Designing a minibinder against a Bacillota glutaredoxin

This site on a Bacillota glutaredoxin posed a mixed chemical problem. A helix lay beside a strand, with hydrophobic side chains between them and polar groups, both backbone and side chain, all around. Covering such a surface means displacing water from greasy and hydrogen-bonding groups alike.

Target sequence: MKITVIGSHLCPDTLAALNKLSAVGADIDFKDILSCHADLKEYLKLRDTNALYDEIRGTESLGIPCFVLENNEMTMDIKKALEG

Starting minibinder, 77 residues: MLRRVYETFLGMYNDPNTTADDVVRKIDEKLREMPPGEEKVVAALRNMRKFIAKHPENKRTFMPVKLDLFKEMVAQQ

Structure prediction before any mutation:
Amino acid sequence: MKITVIGSHLCPDTLAALNKLSAVGADIDFKDILSCHADLKEYLKLRDTNALYDEIRGTESLGIPCFVLENNEMTMDIKKALEG
Amino acid sequence: MLRRVYETFLGMYNDPNTTADDVVRKIDEKLREMPPGEEKVVAALRNMRKFIAKHPENKRTFMPVKLDLFKEMVAQQ
Repeated sequence: MKITVIGSHLCPDTLAALNKLSAVGADIDFKDILSCHADLKEYLKLRDTNALYDEIRGTESLGIPCFVLENNEMTMDIKKALEG
Repeated sequence: MLRRVYETFLGMYNDPNTTADDVVRKIDEKLREMPPGEEKVVAALRNMRKFIAKHPENKRTFMPVKLDLFKEMVAQQ
């Protein structure tokens, strides 16, 4: 299964998710928002506009890791991502 | 084979002279040697390769994470 992970190499939850997904054989596109501006800009667009982030916007929470499934469904729930 | 993968990358992580390029080259070597039926190990190696190649400055962060994964996989054999 192919999956995009939007997160940060400084986020322990992101790193744990990358390993859980690797363990089930996923092909991961890791978008590391603290390593490159393009990934950060993509994340900011999502945080600003996507309904998934409605309760996160305006808070100190980053809402990462965020998973984009092969069908383009987005979730922050690692268990849903593993079902993919 | 998986124990050898773990021991190889543990040794590289512990060697302060190991570069991100060294790790990528070793991953490619291990992928060429991987027997059939090791699809999860192959996927983990390919992901590790992508993460380190994309951001070589983060090698010291990603290697311990992947070493933990390989250690868990060895323990499950």

The binder presented its third and fourth helices and the loop joining them. Helix 3 ran along the target's strand from Asp27 to Phe30, helix 4 met the target's helix between Leu15 and Ala23, and the loop reached toward the target's His9 and Ser35. All structures and outcomes here were computed by structure prediction, and none was measured in a laboratory. Mutations always refer to the binder, and each variant was built on, and compared with, the best design so far.

1. Lys66Trp replaced a helix 4 lysine that hydrogen-bonded to the target's Asn19 and Ser22. The change was computed to be favorable and was carried forward. Tryptophan kept only the Ser22 bond, while the binder's Val65 gained packing against the target's Leu18 and Asn19. A few contacts disappeared elsewhere, including a salt bridge from binder Lys54 to target Asp39, so a better seating of helix 4 may have outweighed those losses.

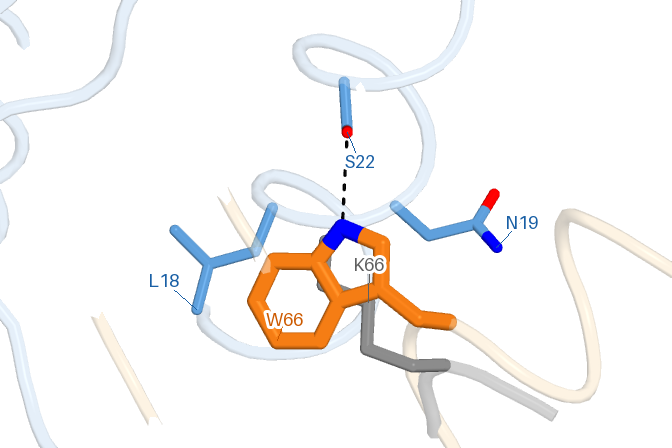
Lys66Trp, with the old side chain in gray, the new one in orange, and target residues Leu18, Asn19 and Ser22 in blue. In every panel, a dashed line is a polar contact in that particular model; a bond that most other predictions lack is treated as absent in the text.

2. In helix 3, Lys50Leu exchanged a residue that formed a salt bridge with the target's Asp27 and a hydrogen bond to its Ile28 backbone. This was computed to be strongly unfavorable, and the binder could no longer be placed reliably on the target. Leucine can make neither polar interaction, which suggests that the lysine's amino group helped fasten the helix to the strand.

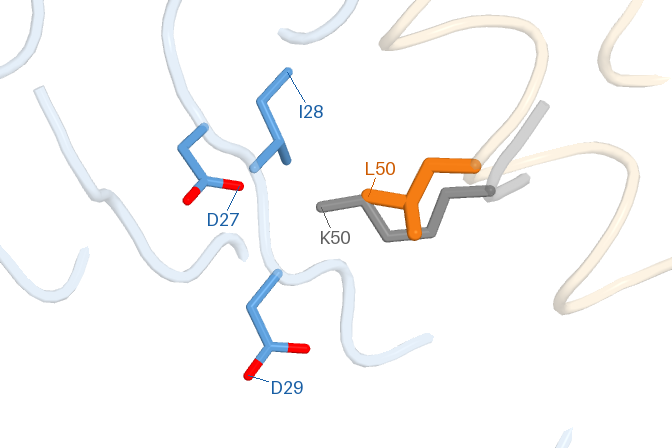
Lys50Leu beside target residues Asp27, Ile28 and Asp29.

3. Lys40Arg altered a helix 3 residue that only grazed the target's Ala23. The computed effect was neutral, and the lysine stayed. Arginine made the same glancing contact, as one might expect when a positive charge is conserved at the rim of an interface.

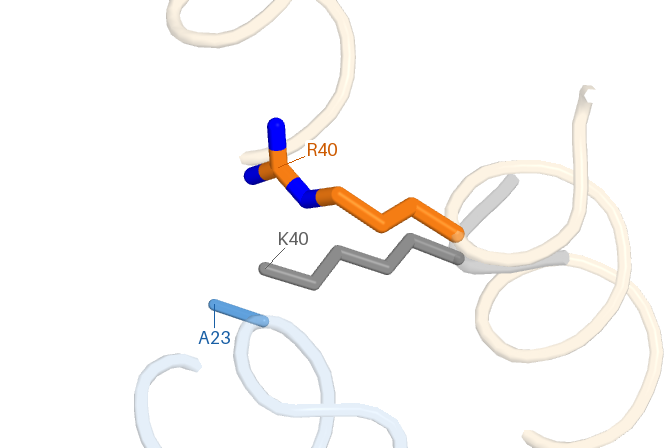
Lys40Arg near the target's Ala23.

4. Phe51Trp + His55Tyr + Leu69Thr spanned both helices and the loop. Phe51 had rested against the target's Leu18, Ile28 and Phe30, His55 had brushed its Asp32 and Ser35, and Leu69 had covered its Ser22 and Ala23. The combination was computed to be highly unfavorable, leaving no dependable model of the complex. Tryptophan may have overfilled the hydrophobic patch, or threonine covered too little of the target's helix, but the effects could not be separated.

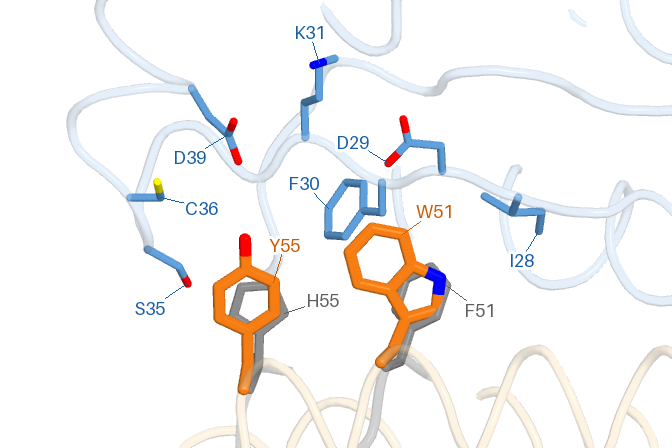
Phe51Trp and His55Tyr laid onto the earlier design's pose, with target residues including Ile28, Phe30 and Ser35.

5. Next came Asn47Leu + Asp68Pro + Leu69Glu. Asn47, in helix 3, had hydrogen-bonded to the target's Ser22 and to the backbone of its Ala26 and Ile28. In helix 4, Asp68 had scarcely reached target Asn19, and Leu69 had lain against target Ser22 and Ala23. The prediction was strongly unfavorable, with no well-defined binding mode. Each mutation offered a plausible cause, since leucine lacks side-chain hydrogen bonds, proline disrupts helices, and glutamate is costly to bury.

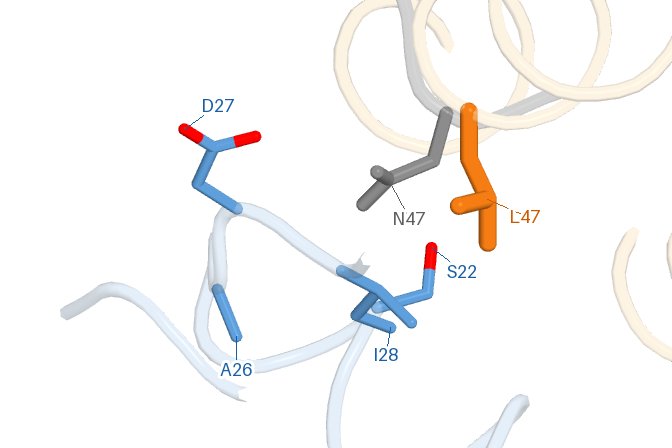
Asn47Leu with the target's Ser22, Ala26, Asp27 and Ile28.

6. Asn58Leu changed a loop residue that leaned on the target's His9 and hydrogen-bonded to its Ser35. It was computed to be strongly favorable and joined Trp66 in the best design so far. Leucine retained the His9 contact and gave up the hydrogen bond. A nonpolar side chain probably suited the histidine ring better, while a bond to a loop serine, in competition with water, may have been worth little.

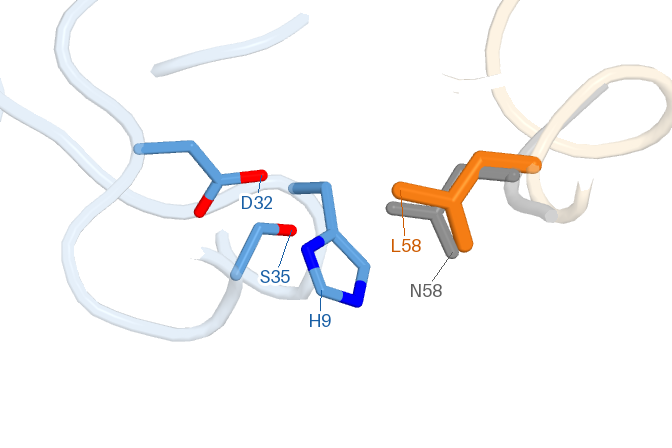
Asn58Leu alongside target residues His9, Asp32 and Ser35.

7. Leu2Val + His55Ser + Met73Arg involved residues largely outside the interface. Leu2 in helix 1 and Met73 in helix 4 had no lasting contact with the target, and His55 in the loop only skimmed its Ser35. The set was computed to be favorable, and all three were kept. Val2 and Ser55 made no persistent contact, and Arg73 just reached the target's Ala23. These contacts did not explain the gain, and no single mutation could be credited.

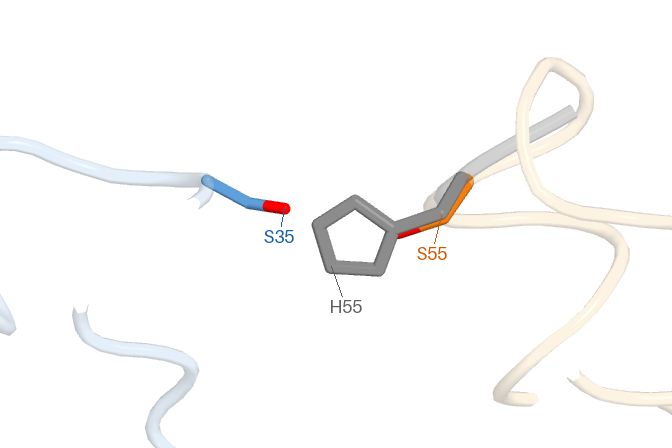
His55Ser near the target's Ser35.

8. Leu58Asn put the original residue back in the loop, in place of the leucine lying against the target's His9. The reversal was computed to be unfavorable by a wide margin. Asparagine now had no stable partner, the binder's Lys54 lost its bond to the target's Phe30 backbone, and binder Phe62 came away from target Leu15. This supported the idea that leucine steadied the loop and, through it, the flanking helices.

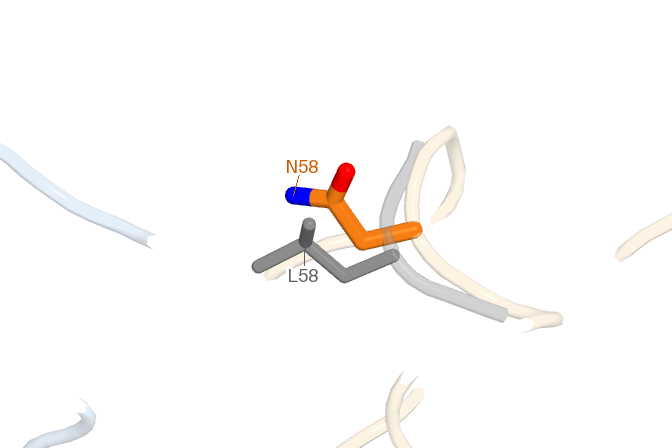
Leu58Asn, with the old binder laid onto the new pose and no target residues drawn.

9. Phe62Arg replaced a helix 4 ring that contacted the target's His9, Leu15 and Phe30. The computed result was severely unfavorable, and no trustworthy arrangement of the two proteins emerged. The likely reason was that arginine removed aromatic packing and brought a charge into a largely nonpolar spot.

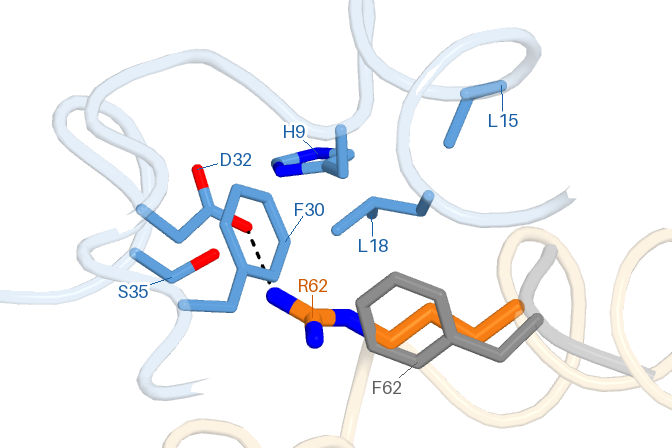
Phe62Arg among target residues including His9, Leu15, Leu18 and Phe30.

10. Lys50Ile + Phe51Trp + Lys54Val rebuilt the face of helix 3. Lys50 had engaged the target's Asp27 and Ile28 backbone, Phe51 its hydrophobic patch, and Lys54 its Phe30 backbone. Together the mutations were computed to be strongly unfavorable, and the binder's position became uncertain. Losing the bonds from Lys50 might have sufficed, given variant 2, so this second appearance of Trp51 said little about tryptophan itself.

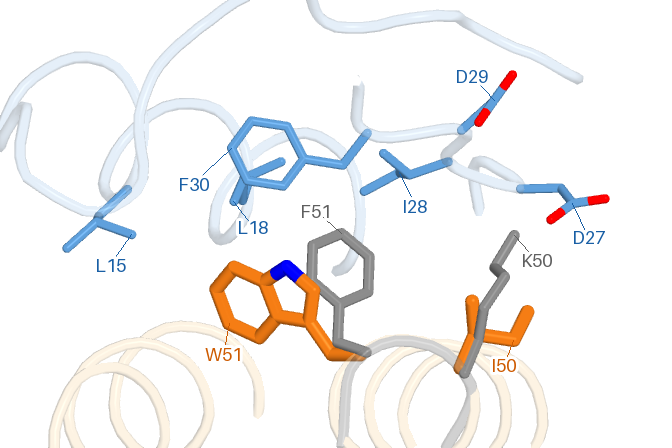
Phe51Trp and Lys50Ile laid onto the earlier design's pose, with target residues including Leu18, Asp27, Ile28 and Phe30.

11. Asp68Asn + Leu69Phe + Glu72Ile lay entirely in helix 4, where the two acids lightly touched the target's Asn19 and the leucine covered its Ser22 and Ala23. This variant was computed to be very unfavorable. Asn68 still grazed Asn19, Ile72 had no regular contact, and Phe69 rested on Ala23 alone. The binder's Asn47 also lost its bond to target Ser22. A poorer fit around that serine was a reasonable explanation, although the phenylalanine was not tested by itself.

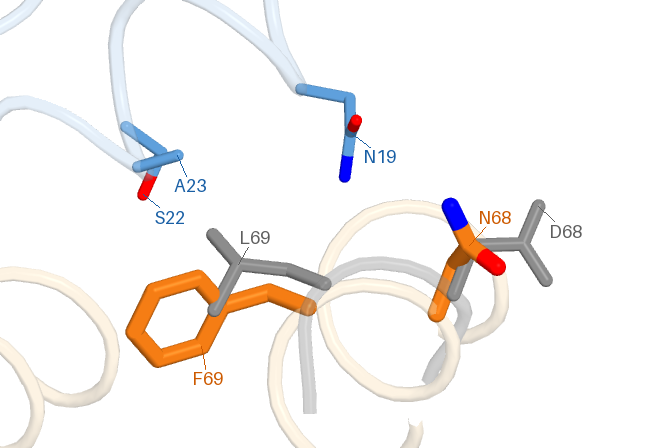
Leu69Phe and Asp68Asn opposite the target's Asn19, Ser22 and Ala23.

12. Asn47Thr + Phe51Ile + Phe62Asp changed the asparagine bonded to the target's Ser22, Ala26 and Ile28, along with both rings that met its Phe30. The outcome was computed to be heavily unfavorable, with no convincing docked structure. Threonine was perhaps too short to span the polar partners, while isoleucine and aspartate would have supplied much less cover for the hydrophobic patch.

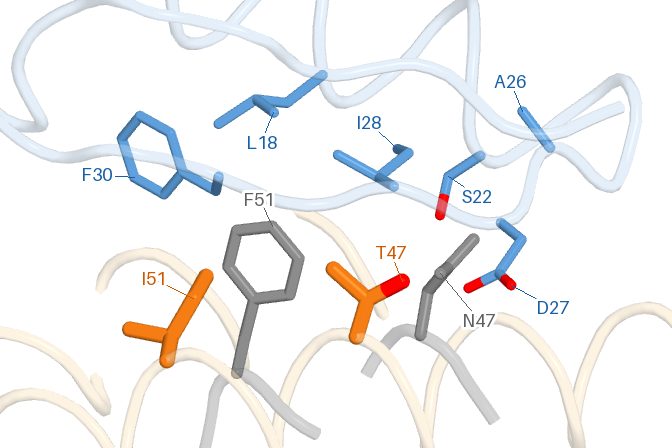
Asn47Thr and Phe51Ile with target residues including Leu18, Ser22, Ile28 and Phe30.

13. Ala44Gln + Asn47Asp + Glu72Val turned the same asparagine into an acid and altered two marginal contacts, Ala44 in helix 3 with target Ser22 and Glu72 with target Asn19. It was computed to be strongly unfavorable. Asp47 held on to Ser22 but lost the backbone bonds, Gln44 remained marginal, and Val72 made no sustained contact. The binder shifted, taking its Phe62 off the target's His9 and Phe30, while its Lys54 and Ser55 found target Asp39 and Asp32, respectively. Aspartate lacks asparagine's hydrogen-bond donor, which may have loosened the register along the strand, though the other mutations could have contributed.

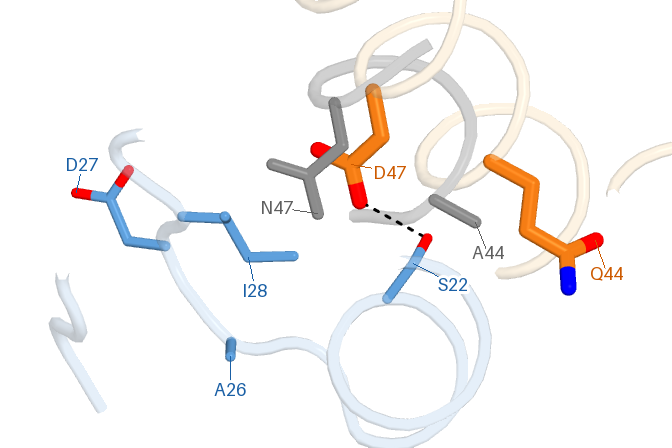
Asn47Asp and Ala44Gln beside the target's Ser22, Ala26, Asp27 and Ile28.

14. Arg4Glu + Pro36Glu + Ala43Asn combined two positions without steady target contacts, in helix 1 and a loop, with a helix 3 alanine that sat against the target's Gly25. The variant was computed to be unfavorable. Asn43 kept that packing and added hydrogen bonds to the target's backbone at Gly25 and Ala26, while neither glutamate engaged the target. The contacts did not account for the decline, which might have reflected the added negative charge.

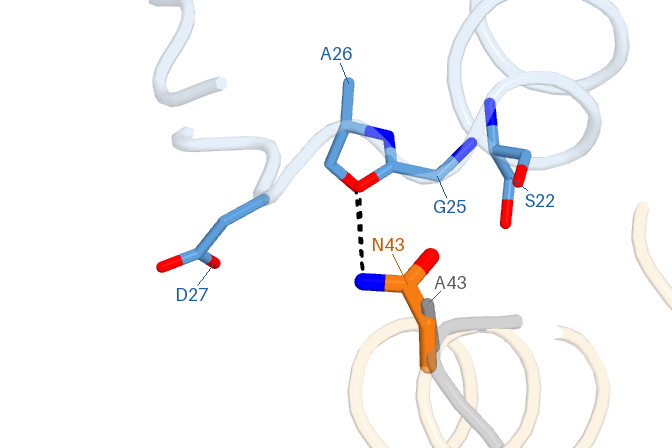
Ala43Asn with target residues Ser22, Gly25, Ala26 and Asp27.

15. Trp66Gln replaced the helix 4 tryptophan, which by now both packed against and hydrogen-bonded to the target's Ser22. The computed effect was large and unfavorable. Glutamine preserved the hydrogen bond, but its neighbors rearranged. Among other changes, binder Phe62 traded the target's His9 and Phe30 for its Leu18, which binder Val65 no longer contacted. Because lysine, glutamine and tryptophan all bonded to Ser22, tryptophan's advantage probably came from its broad, rigid ring.

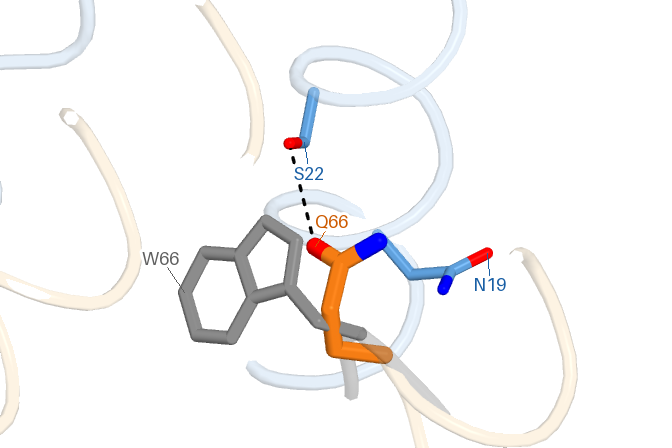
Trp66Gln next to the target's Asn19 and Ser22.

16. Lys50Val + Phe62Gly + Val65Tyr affected both interface helices. Lys50 had bonded to the target's strand, Phe62 had met its His9, Leu15 and Phe30, and Val65 had nestled against its Leu15, Leu18 and Asn19. Computed to be highly unfavorable, the variant had no reliable placement on the target. It removed two side chains already implicated by single mutations, so any crowding by the tyrosine remained a conjecture.

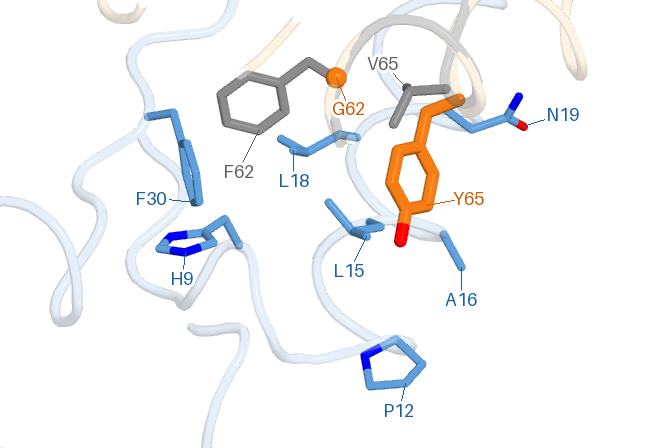
Val65Tyr and Phe62Gly laid onto the earlier design's pose, with target residues including His9, Leu15, Asn19 and Phe30.

17. Ala43Ser added a hydroxyl to the helix 3 alanine facing the target's Gly25. It was computed to make essentially no difference, and alanine was retained. Serine kept the packing and bonded to the Gly25 backbone, while the binder's Thr61 lost contact with target His9. As in variant 14, extra hydrogen bonding here came with no net gain, perhaps because it merely replaced bonds to water.

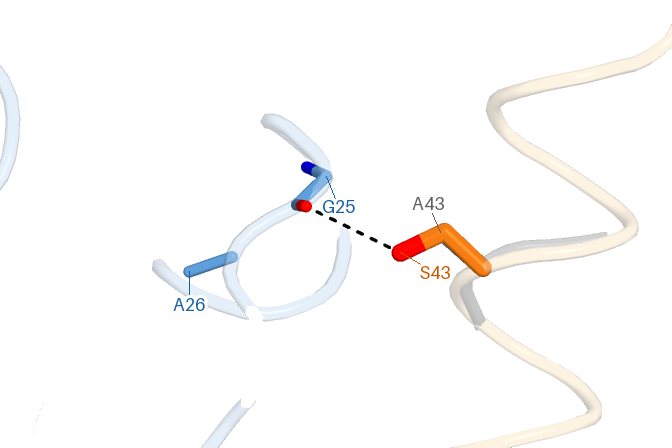
Ala43Ser beside target residues Gly25 and Ala26.

18. Leu69His changed only the helix 4 leucine covering the target's Ser22 and Ala23. The substitution was computed to be strongly unfavorable. Histidine contacted Ala23 but not Ser22, just as phenylalanine had. Together with the threonine and glutamate variants, which carried other mutations too, this suggested that the spot suited an aliphatic side chain of leucine's reach and shape.

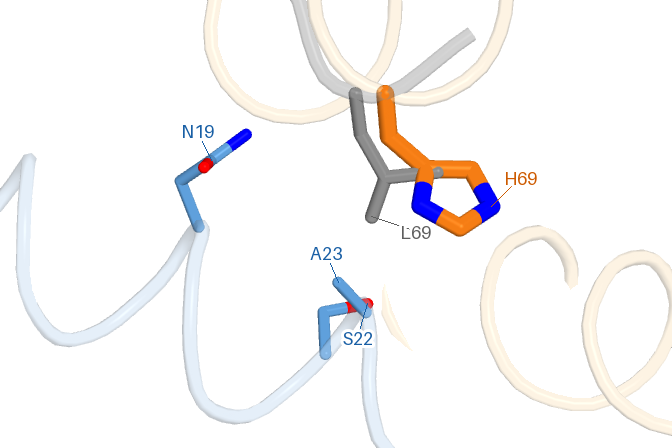
Leu69His opposite the target's Asn19, Ser22 and Ala23.

The best design overall was variant 7, carrying Leu2Val + His55Ser + Asn58Leu + Lys66Trp + Met73Arg. It was computed to be far more favorable than the start, and its interface was predicted with confidence.

Final sequence: MVRRVYETFLGMYNDPNTTADDVVRKIDEKLREMPPGEEKVVAALRNMRKFIAKSPELKRTFMPVWLDLFKERVAQQ

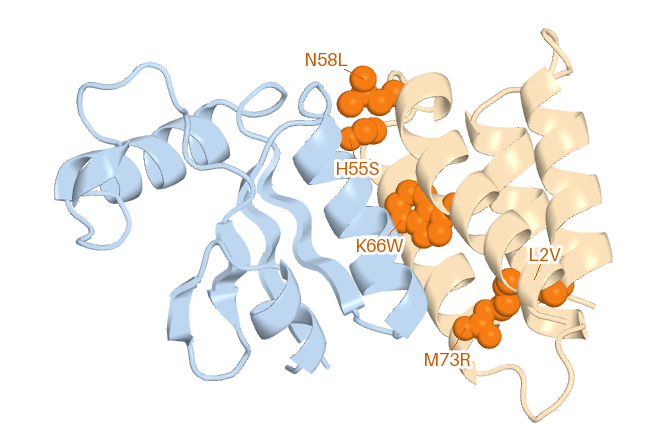
The whole final complex, with the target in pale blue, the binder in pale orange, and side chains that differ from the start as orange spheres.

The predictions favored a binder that met the target's strand with hydrogen-bond donors and its hydrophobic patch with nonpolar side chains. On helix 3, this meant Lys50 paired with target Asp27, and Asn47, Lys50 and Lys54 bonded to the target's backbone. Beside them, Phe51, Phe62 and Val65 covered the target's Leu15, Leu18, Ile28 and Phe30. Leucine was preferred at binder position 58 against target His9, as were a large aromatic at 66 and leucine at 69 around target Ser22. Single mutations supported the choices at 50, 58, 62, 66 and 69, whereas those at 47, 51, 54 and 65 rested on contacts and combined changes.

The predictions disfavored removing the amino group at 50, placing charge at 62, returning to an amide at 58, using a smaller polar residue at 66, or putting a ring at 69. Additional hydrogen bonds at the rim brought no computed benefit, and close packing alongside the existing polar anchors appeared to matter more.